Mutating a nanobody against antibiotic biosynthesis monooxygenase

Target sequence (antibiotic biosynthesis monooxygenase, possibly a single domain): MYSLQIEHQVRDFSMWRQAFDSDPLDRAGSGVRSFRIYRPVGDDYVMIELDFETQEAAVMFLARLEEEVWSSGGAAAPALVGTPETRIVEIVENTTVAW

Starting binder, a 121-residue nanobody: QVQLVESGGGLVQAGGSLRLSCAASGYGVRILLMGWFRQAPGKEREGVAAMTSSFGRLLYADSVKGRFTISRDKGKNTVYLQMDSLKPEDTATYYCAAVVRDSGGRATFQWGQGTQVTVSS

Structure prediction before any mutation:
Amino acid sequence: MYSLQIEHQVRDFSMWRQAFDSDPLDRAGSGVRSFRIYRPVGDDYVMIELDFETQEAAVMFLARLEEEVWSSGGAAAPALVGTPETRIVEIVENTTVAW
Amino acid sequence: QVQLVESGGGLVQAGGSLRLSCAASGYGVRILLMGWFRQAPGKEREGVAAMTSSFGRLLYADSVKGRFTISRDKGKNTVYLQMDSLKPEDTATYYCAAVVRDSGGRATFQWGQGTQVTVSS
């Protein structure tokens, strides 16, 4: 499993969330198996992890995000501030610890 | 719909350098990303380095950061991989790869035929 990690500032989290929820690239059809959304407490910043079965699927999704969503300016990414930071990593372990 | 032609592989001693090149040709397509994957015998294919077309975003495997450099000639749809400080564990078949979108809006991965890089101890 691989994760595409994305982080960037947003103008407004609710505005960002609406754009994310519109799912313009069809996450399921593009191979996203699960995702997580994080934000620093009291900050207009988002961190997202999108999980894929293959590195190729993660690379393709990133390339499509950049071309079809982030490069569109306000149309598909109205809340985006600056250029997103991204990384693709291998998920070595994903375990829930009983407490 | 896109043809990827790669060159520059070979046999080199550890610590040496090689430069791979990949030229993309095709009509009616948009290239969203170009880069390199590699596969060693008995292992899964892994991404090495890539560059996105719109932002020029650089992607590197952690194992090659600081040693490999991807660059491009925008006018020729050509990417280069400069491989310095080569190690025996870099031995693999290196495949040029591209994400392309056709006139119908569909995105696909395209692959070159591969070039062998062998790093001897």

The site is a helical stretch of the target from Q55 to S71, together with loop residues T83 and P84 and strand residues T86 to I88. It mixes acidic side chains (E56, E66, E67, E68) with hydrophobic ones (V59, M60, L62, A63, W70). At the start, the nanobody's CDR1 lies near target A63 and E67, CDR2 surrounds target E66, and CDR3 runs from target E56 to E68.

Every structure here, and every gain, loss or tie, is computed rather than measured. Numbering is sequential along each chain and follows no antibody scheme. Residues belong to the binder unless marked as the target's. Each trial modifies the current lead, the best design so far.

1. Will the target be bound less tightly after T52->R and S53->N in CDR2? Prediction: yes, less tightly. T52 hydrogen-bonds to target E66 and rests against it, while S53 only grazes it. The variant cannot be placed reliably, so its contacts are unknown. Arginine complements glutamate in charge but may be too long for this spot, although either mutation could be responsible.

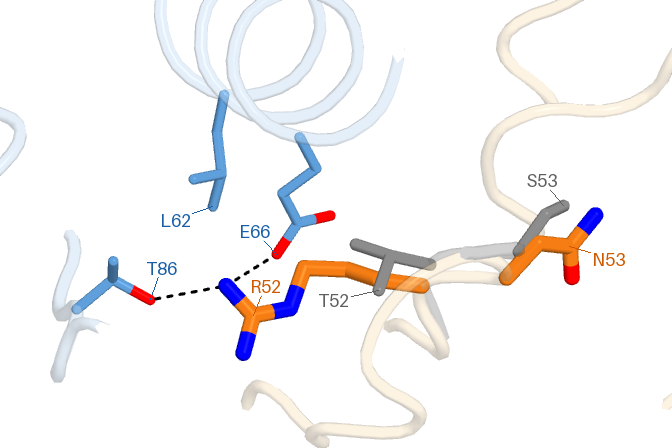
T52->R and S53->N near target L62, E66 and T86, with old side chains gray, new ones orange and target residues blue. These views use one predicted model apiece and draw its polar contacts as dashes; the discussion ignores those that don't recur across predictions.

2. How do T52->V and G56->K in CDR2 change affinity for the target? Prediction: they probably leave it unchanged. V52 still rests against target E66 but cannot hydrogen-bond to it, and K56 finds no lasting partner. The hydrogen bonds from S54 to target E67 and from the F55 backbone to target E66 also go. Valine has threonine's branched shape, so shape may matter more than the hydroxyl here.

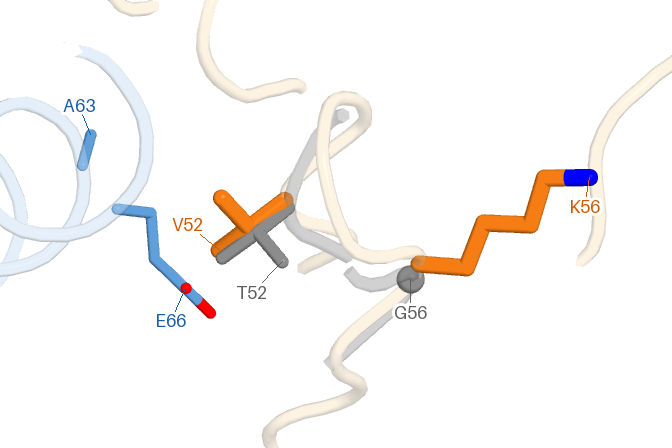
T52->V and G56->K beside target A63 and E66.

3. True or false: the L59->K variant binds the target less tightly than the current lead does. Prediction: true, it binds less tightly. L59, in CDR2, lies against target L62, whereas K59 only brushes target R87 and I88. Nearby framework contacts also shift. A charged side chain is plausibly a poor substitute on this hydrophobic patch.

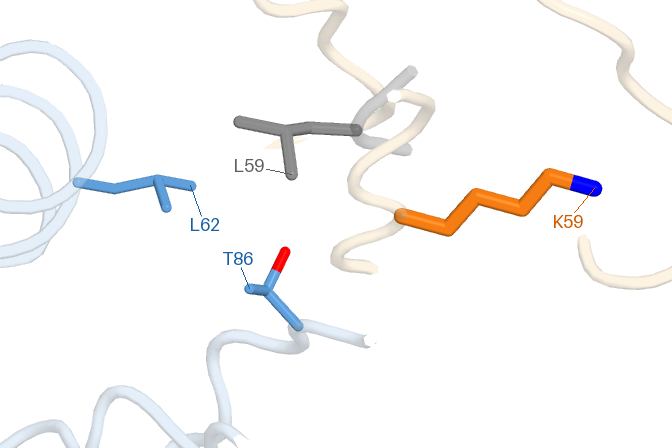
L59->K with target L62 and T86.

4. Does F55->Y in CDR2 compromise binding relative to the current lead? Prediction: no, it improves it. Tyrosine keeps phenylalanine's contacts with target E66, W70, S71 and T83, including the backbone hydrogen bond to target E66. It adds a hydrogen bond to the backbone of target W70, which may contribute to the gain without being essential. F55->Y is carried forward.

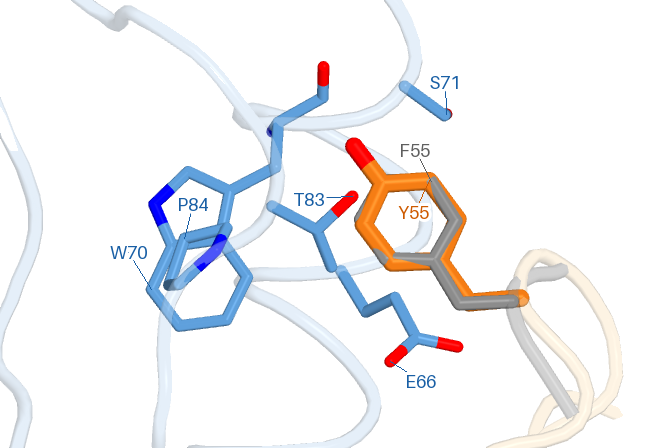
F55->Y among target E66, W70, S71, T83 and P84.

5. If S54->G in CDR2 and T108->L in CDR3 went into the binder, would the complex be more or less stable? Prediction: less stable. S54 touches target E66 and hydrogen-bonds to target E67, while glycine keeps only a faint contact with the former. Position 108 skims target M60 either way. Lost contact and a floppier CDR2 could explain the result, but neither mutation is tested alone.

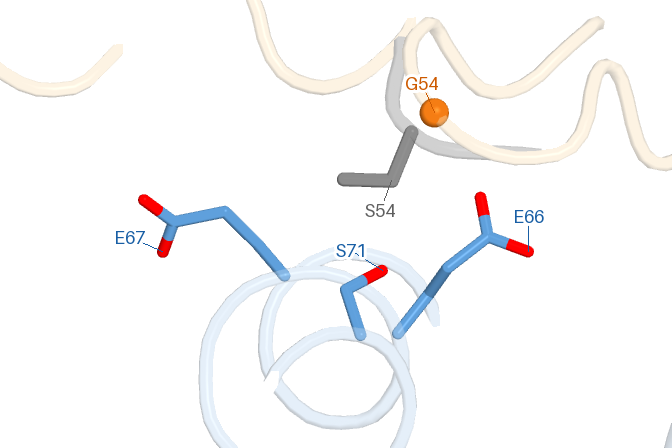
S54->G near target E66, E67 and S71.

6. Will L33->S in CDR1 and F109->E in CDR3 loosen the hold on the target? Prediction: yes, greatly. In the current lead, L33 covers target V59 and A63, and F109 covers target E56, V59 and M60. No dependable pose emerges for the variant. Both mutations remove hydrophobic surface, and E109 would bring a negative charge close to target E56, a likely source of repulsion.

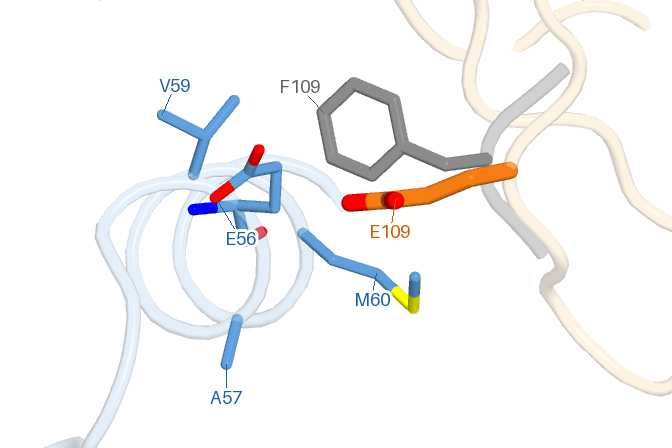
F109->E laid onto the earlier design's pose, with target E56, V59 and M60.

7. How do V99->F and R101->N in CDR3 change affinity? Prediction: they probably lower it. F99 keeps valine's contact with target M60 but loses target A63. R101's salt bridges to target E67 and E68 give way to a hydrogen bond from N101 to target E68. L32 and L33 lose contacts too. The missing charge, the bulky ring or both may be the cause.

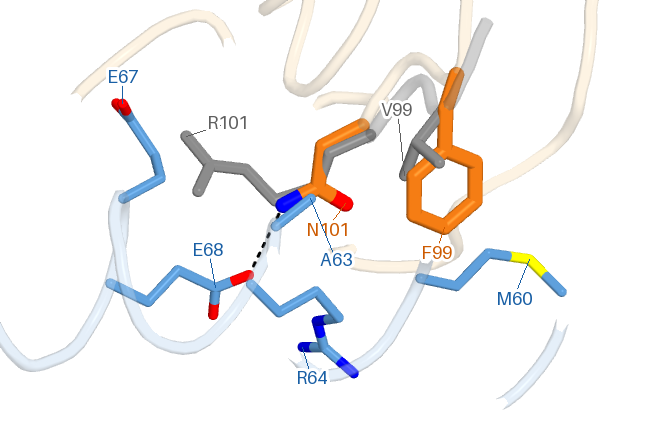
V99->F and R101->N facing target M60, A63, E67 and E68.

8. True or false: with L33->A in CDR1 and R57->T in CDR2, the target is bound less tightly. Prediction: false, it is bound more tightly. A33 retains little of leucine's contact with target V59 and A63. R57 touches target L62, forms a salt bridge with target E66 and hydrogen-bonds to the backbone of target P84; T57 simply hydrogen-bonds to target E66.

Meanwhile, T52 reaches target L62, L59 reaches target I88 and F37 meets target Q55, though L32 loses contacts and S54 loses its hydrogen bond. Smaller side chains may let the nanobody settle differently, but the credit cannot be divided. Both mutations join Y55 in the current lead.

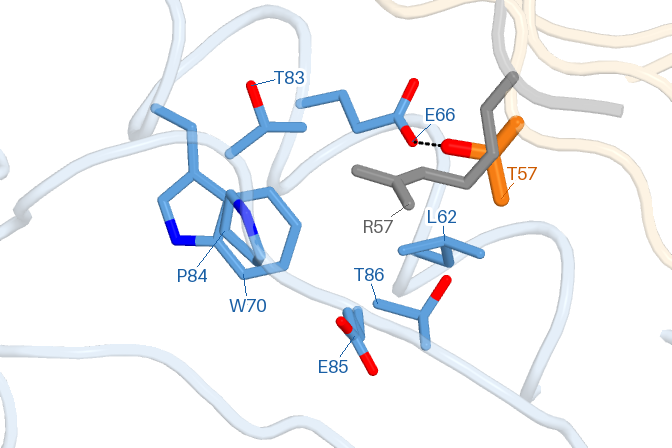
R57->T with target L62, E66, P84 and T86.

9. Does T52->A compromise binding? Prediction: yes, it does. Alanine still touches target E66 but gives up the hydrogen bond to it and the contact with target L62. New backbone hydrogen bonds from S54 and G56 to target E66 apparently do not compensate. Since valine is tolerated in trial 2, on an earlier lead, alanine may simply be too small.

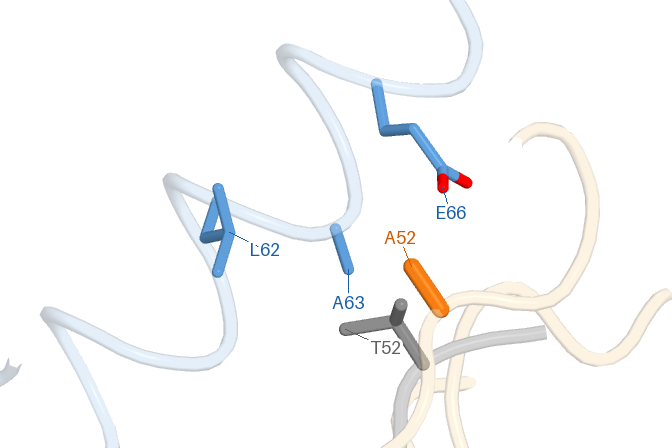
T52->A beside target L62, A63 and E66.

10. With Y55->N and F109->L, would the complex be more or less stable? Prediction: far less stable. N55 makes no persistent contact, abandoning tyrosine's hold on target E66, W70, S71 and T83. L109 keeps target E56 but loses target V59. A short polar residue seems ill suited to the surface around target W70, though both mutations may contribute.

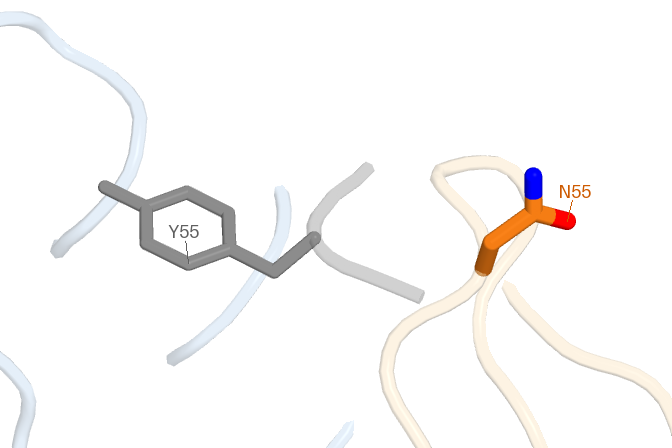
Y55->N, with the old binder laid onto the new pose.

11. Will the target be bound less tightly after Y55->L? Prediction: no, about equally tightly. Leucine keeps the backbone hydrogen bond to target E66 and still leans on target E66 and W70. It loses target S71 and T83 and the bond to the target W70 backbone. Hydrophobic bulk appears sufficient here, although the contacts do not explain why leucine matches tyrosine when phenylalanine trails it in trial 4.

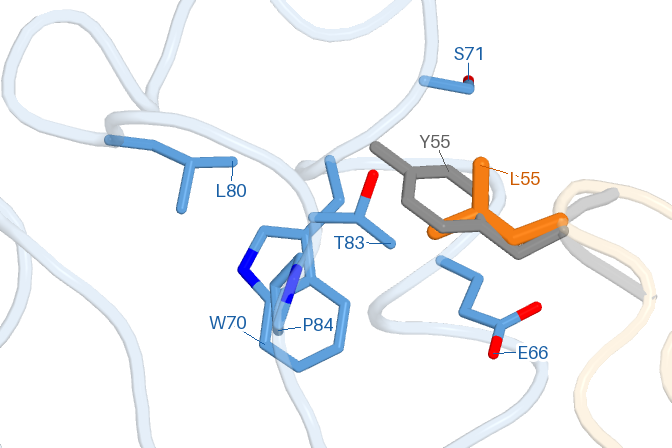
Y55->L among target E66, W70, S71 and T83.

12. How do V99->N and R101->K change affinity? Prediction: they probably lower it sharply. N99 still touches target M60, but now sets a polar amide against that hydrophobic side chain. K101 keeps the salt bridge to target E68 and loses the one to target E67, while A107 and F109 also lose contacts. As in trial 7, both positions change together, so their effects cannot be separated.

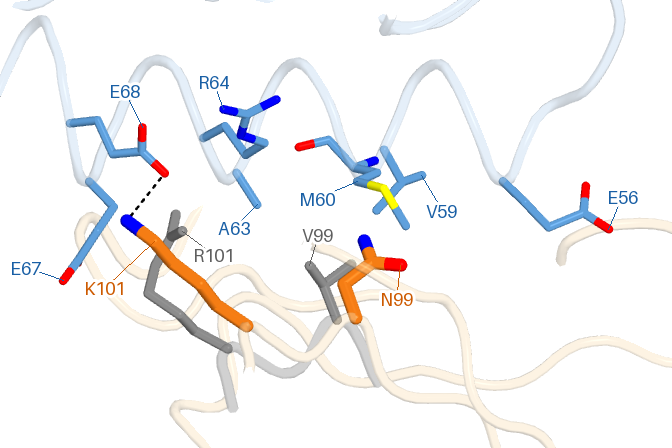
V99->N and R101->K facing target M60, R64, E67 and E68.

13. True or false: the variant with S54->E and Y55->F binds less tightly than the current lead. Prediction: false, binding is roughly equal. E54 extends serine's contact with target E66 to target E67 and S71, despite the like charges. F55 keeps tyrosine's contacts except the hydrogen bond to the target W70 backbone. The wider reach of E54 might offset that loss, or the bond may matter little in this lead.

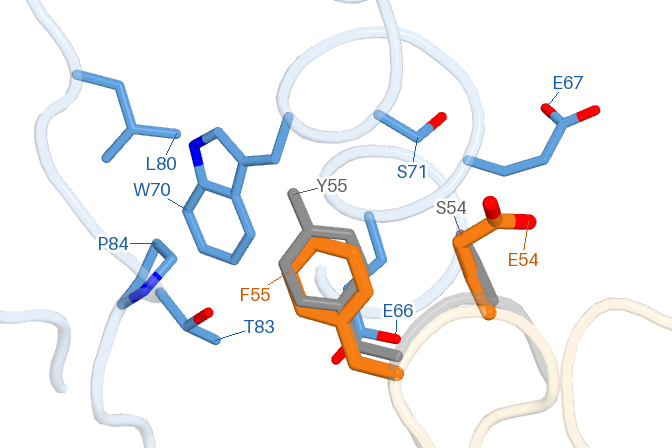
S54->E and Y55->F with target E66, E67, W70 and S71.

14. Do L59->E and F109->M compromise binding? Prediction: yes, they weaken it. E59 leaves target L62, lies against target R87 and I88, and hydrogen-bonds to the latter's backbone. M109 keeps target E56 but loses target V59. Together with trial 3, this suggests that neither charge replaces leucine well at position 59, though M109 may share the blame.

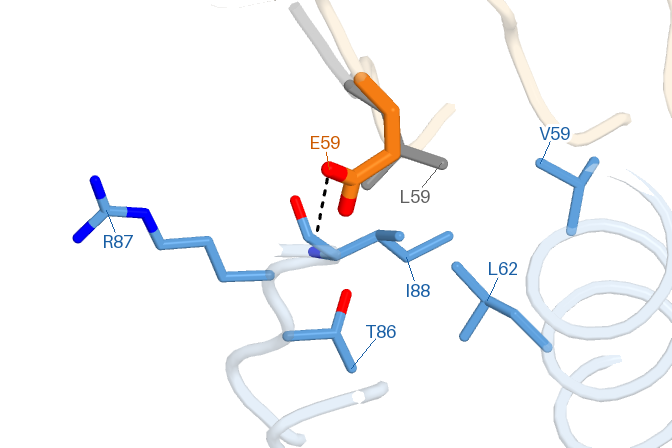
L59->E near target L62, R87 and I88.

15. If Y55->K went into the binder, would the complex be more or less stable? Prediction: less stable. Lysine keeps the same contacts as leucine in trial 11, touching target E66 and W70 and bonding to the former through its backbone. Contacts at this position therefore do not explain the difference. Placing a charge on a partly hydrophobic surface, without gaining a salt bridge, may be costly.

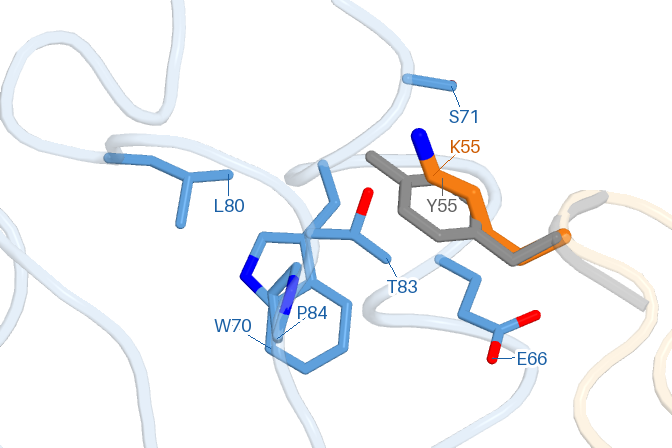
Y55->K among target E66, W70, S71 and T83.

16. Will the target be bound less tightly after F109->V? Prediction: no, about equally tightly. Valine keeps target E56 and loses target V59, as leucine and methionine do at this position. That loss alone seems affordable, which points toward N55 and E59 as the likelier problems in trials 10 and 14.

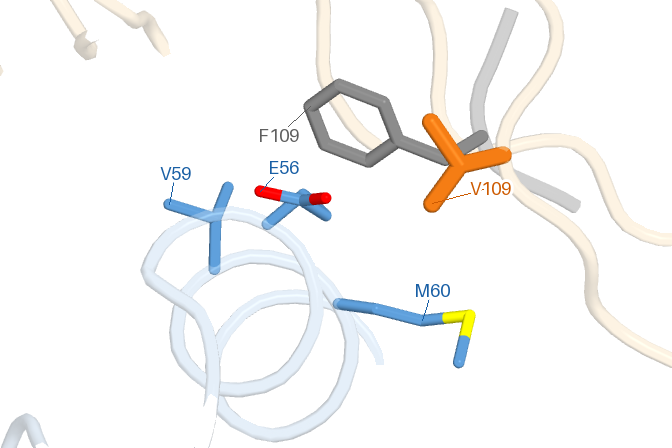
F109->V beside target E56, V59 and M60.

17. How do A107->S and F109->W in CDR3 change affinity? Prediction: they probably raise it. S107 keeps alanine's contact with target M60 but loses target R64. W109 covers target M60 as well as target E56 and V59, and hydrogen-bonds to the backbone of target E56. L32 regains target R64, and S54 regains its bond to target E67. Tryptophan's broad ring and hydrogen-bond donor plausibly suit this patch, but its effect is not isolated from serine's. Both mutations are kept.

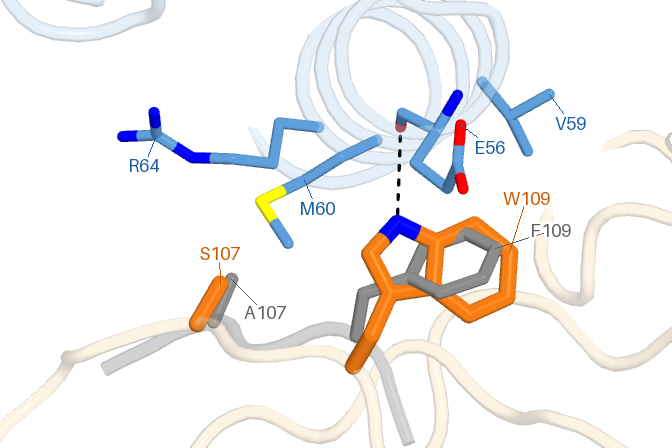
A107->S and F109->W with target E56, V59, M60 and R64.

The best design is the trial 17 variant, carrying L33->A, F55->Y, R57->T, A107->S and F109->W. It is predicted to bind far better than the starting nanobody, with moderate confidence in the modelled interface.

Final sequence: QVQLVESGGGLVQAGGSLRLSCAASGYGVRILAMGWFRQAPGKEREGVAAMTSSYGTLLYADSVKGRFTISRDKGKNTVYLQMDSLKPEDTATYYCAAVVRDSGGRSTWQWGQGTQVTVSS

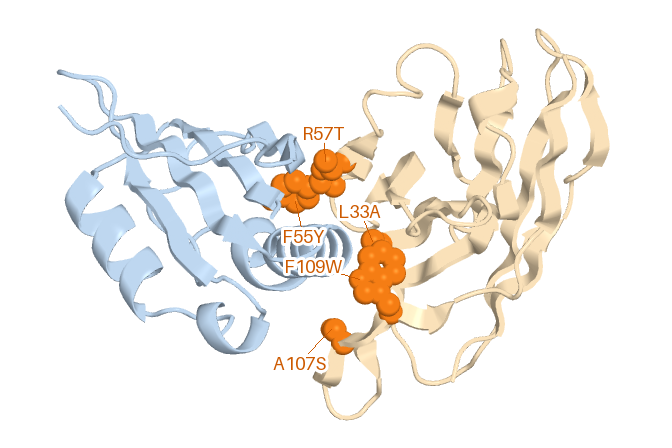
The whole final complex, with the target pale blue, the binder pale orange and side chains that differ from the start as orange spheres.

What does this target want from a binder? In CDR2, the predictions favor a small branched residue at 52 against target E66, tyrosine or another large hydrophobic residue at 55 against target W70, and leucine at 59 against target L62. Alanine at 33 and threonine at 57 are favored as a pair. In CDR3, they favor tryptophan at 109, paired with serine at 107, over target E56, V59 and M60. They also favor keeping V99 on target M60 and R101 beside target E67 and E68.

The predictions argue against alanine at 52, lysine at 55 and lysine at 59. With less certainty, because these come in paired mutations, they disfavor arginine at 52, glycine at 54, asparagine at 55 or 99, and glutamate at 59 or 109. Although the site is acidic, adding positive charge brings no predicted gain in these trials. The favored design covers the hydrophobic patches and meets the glutamates with hydroxyl groups and the existing R30 and R101.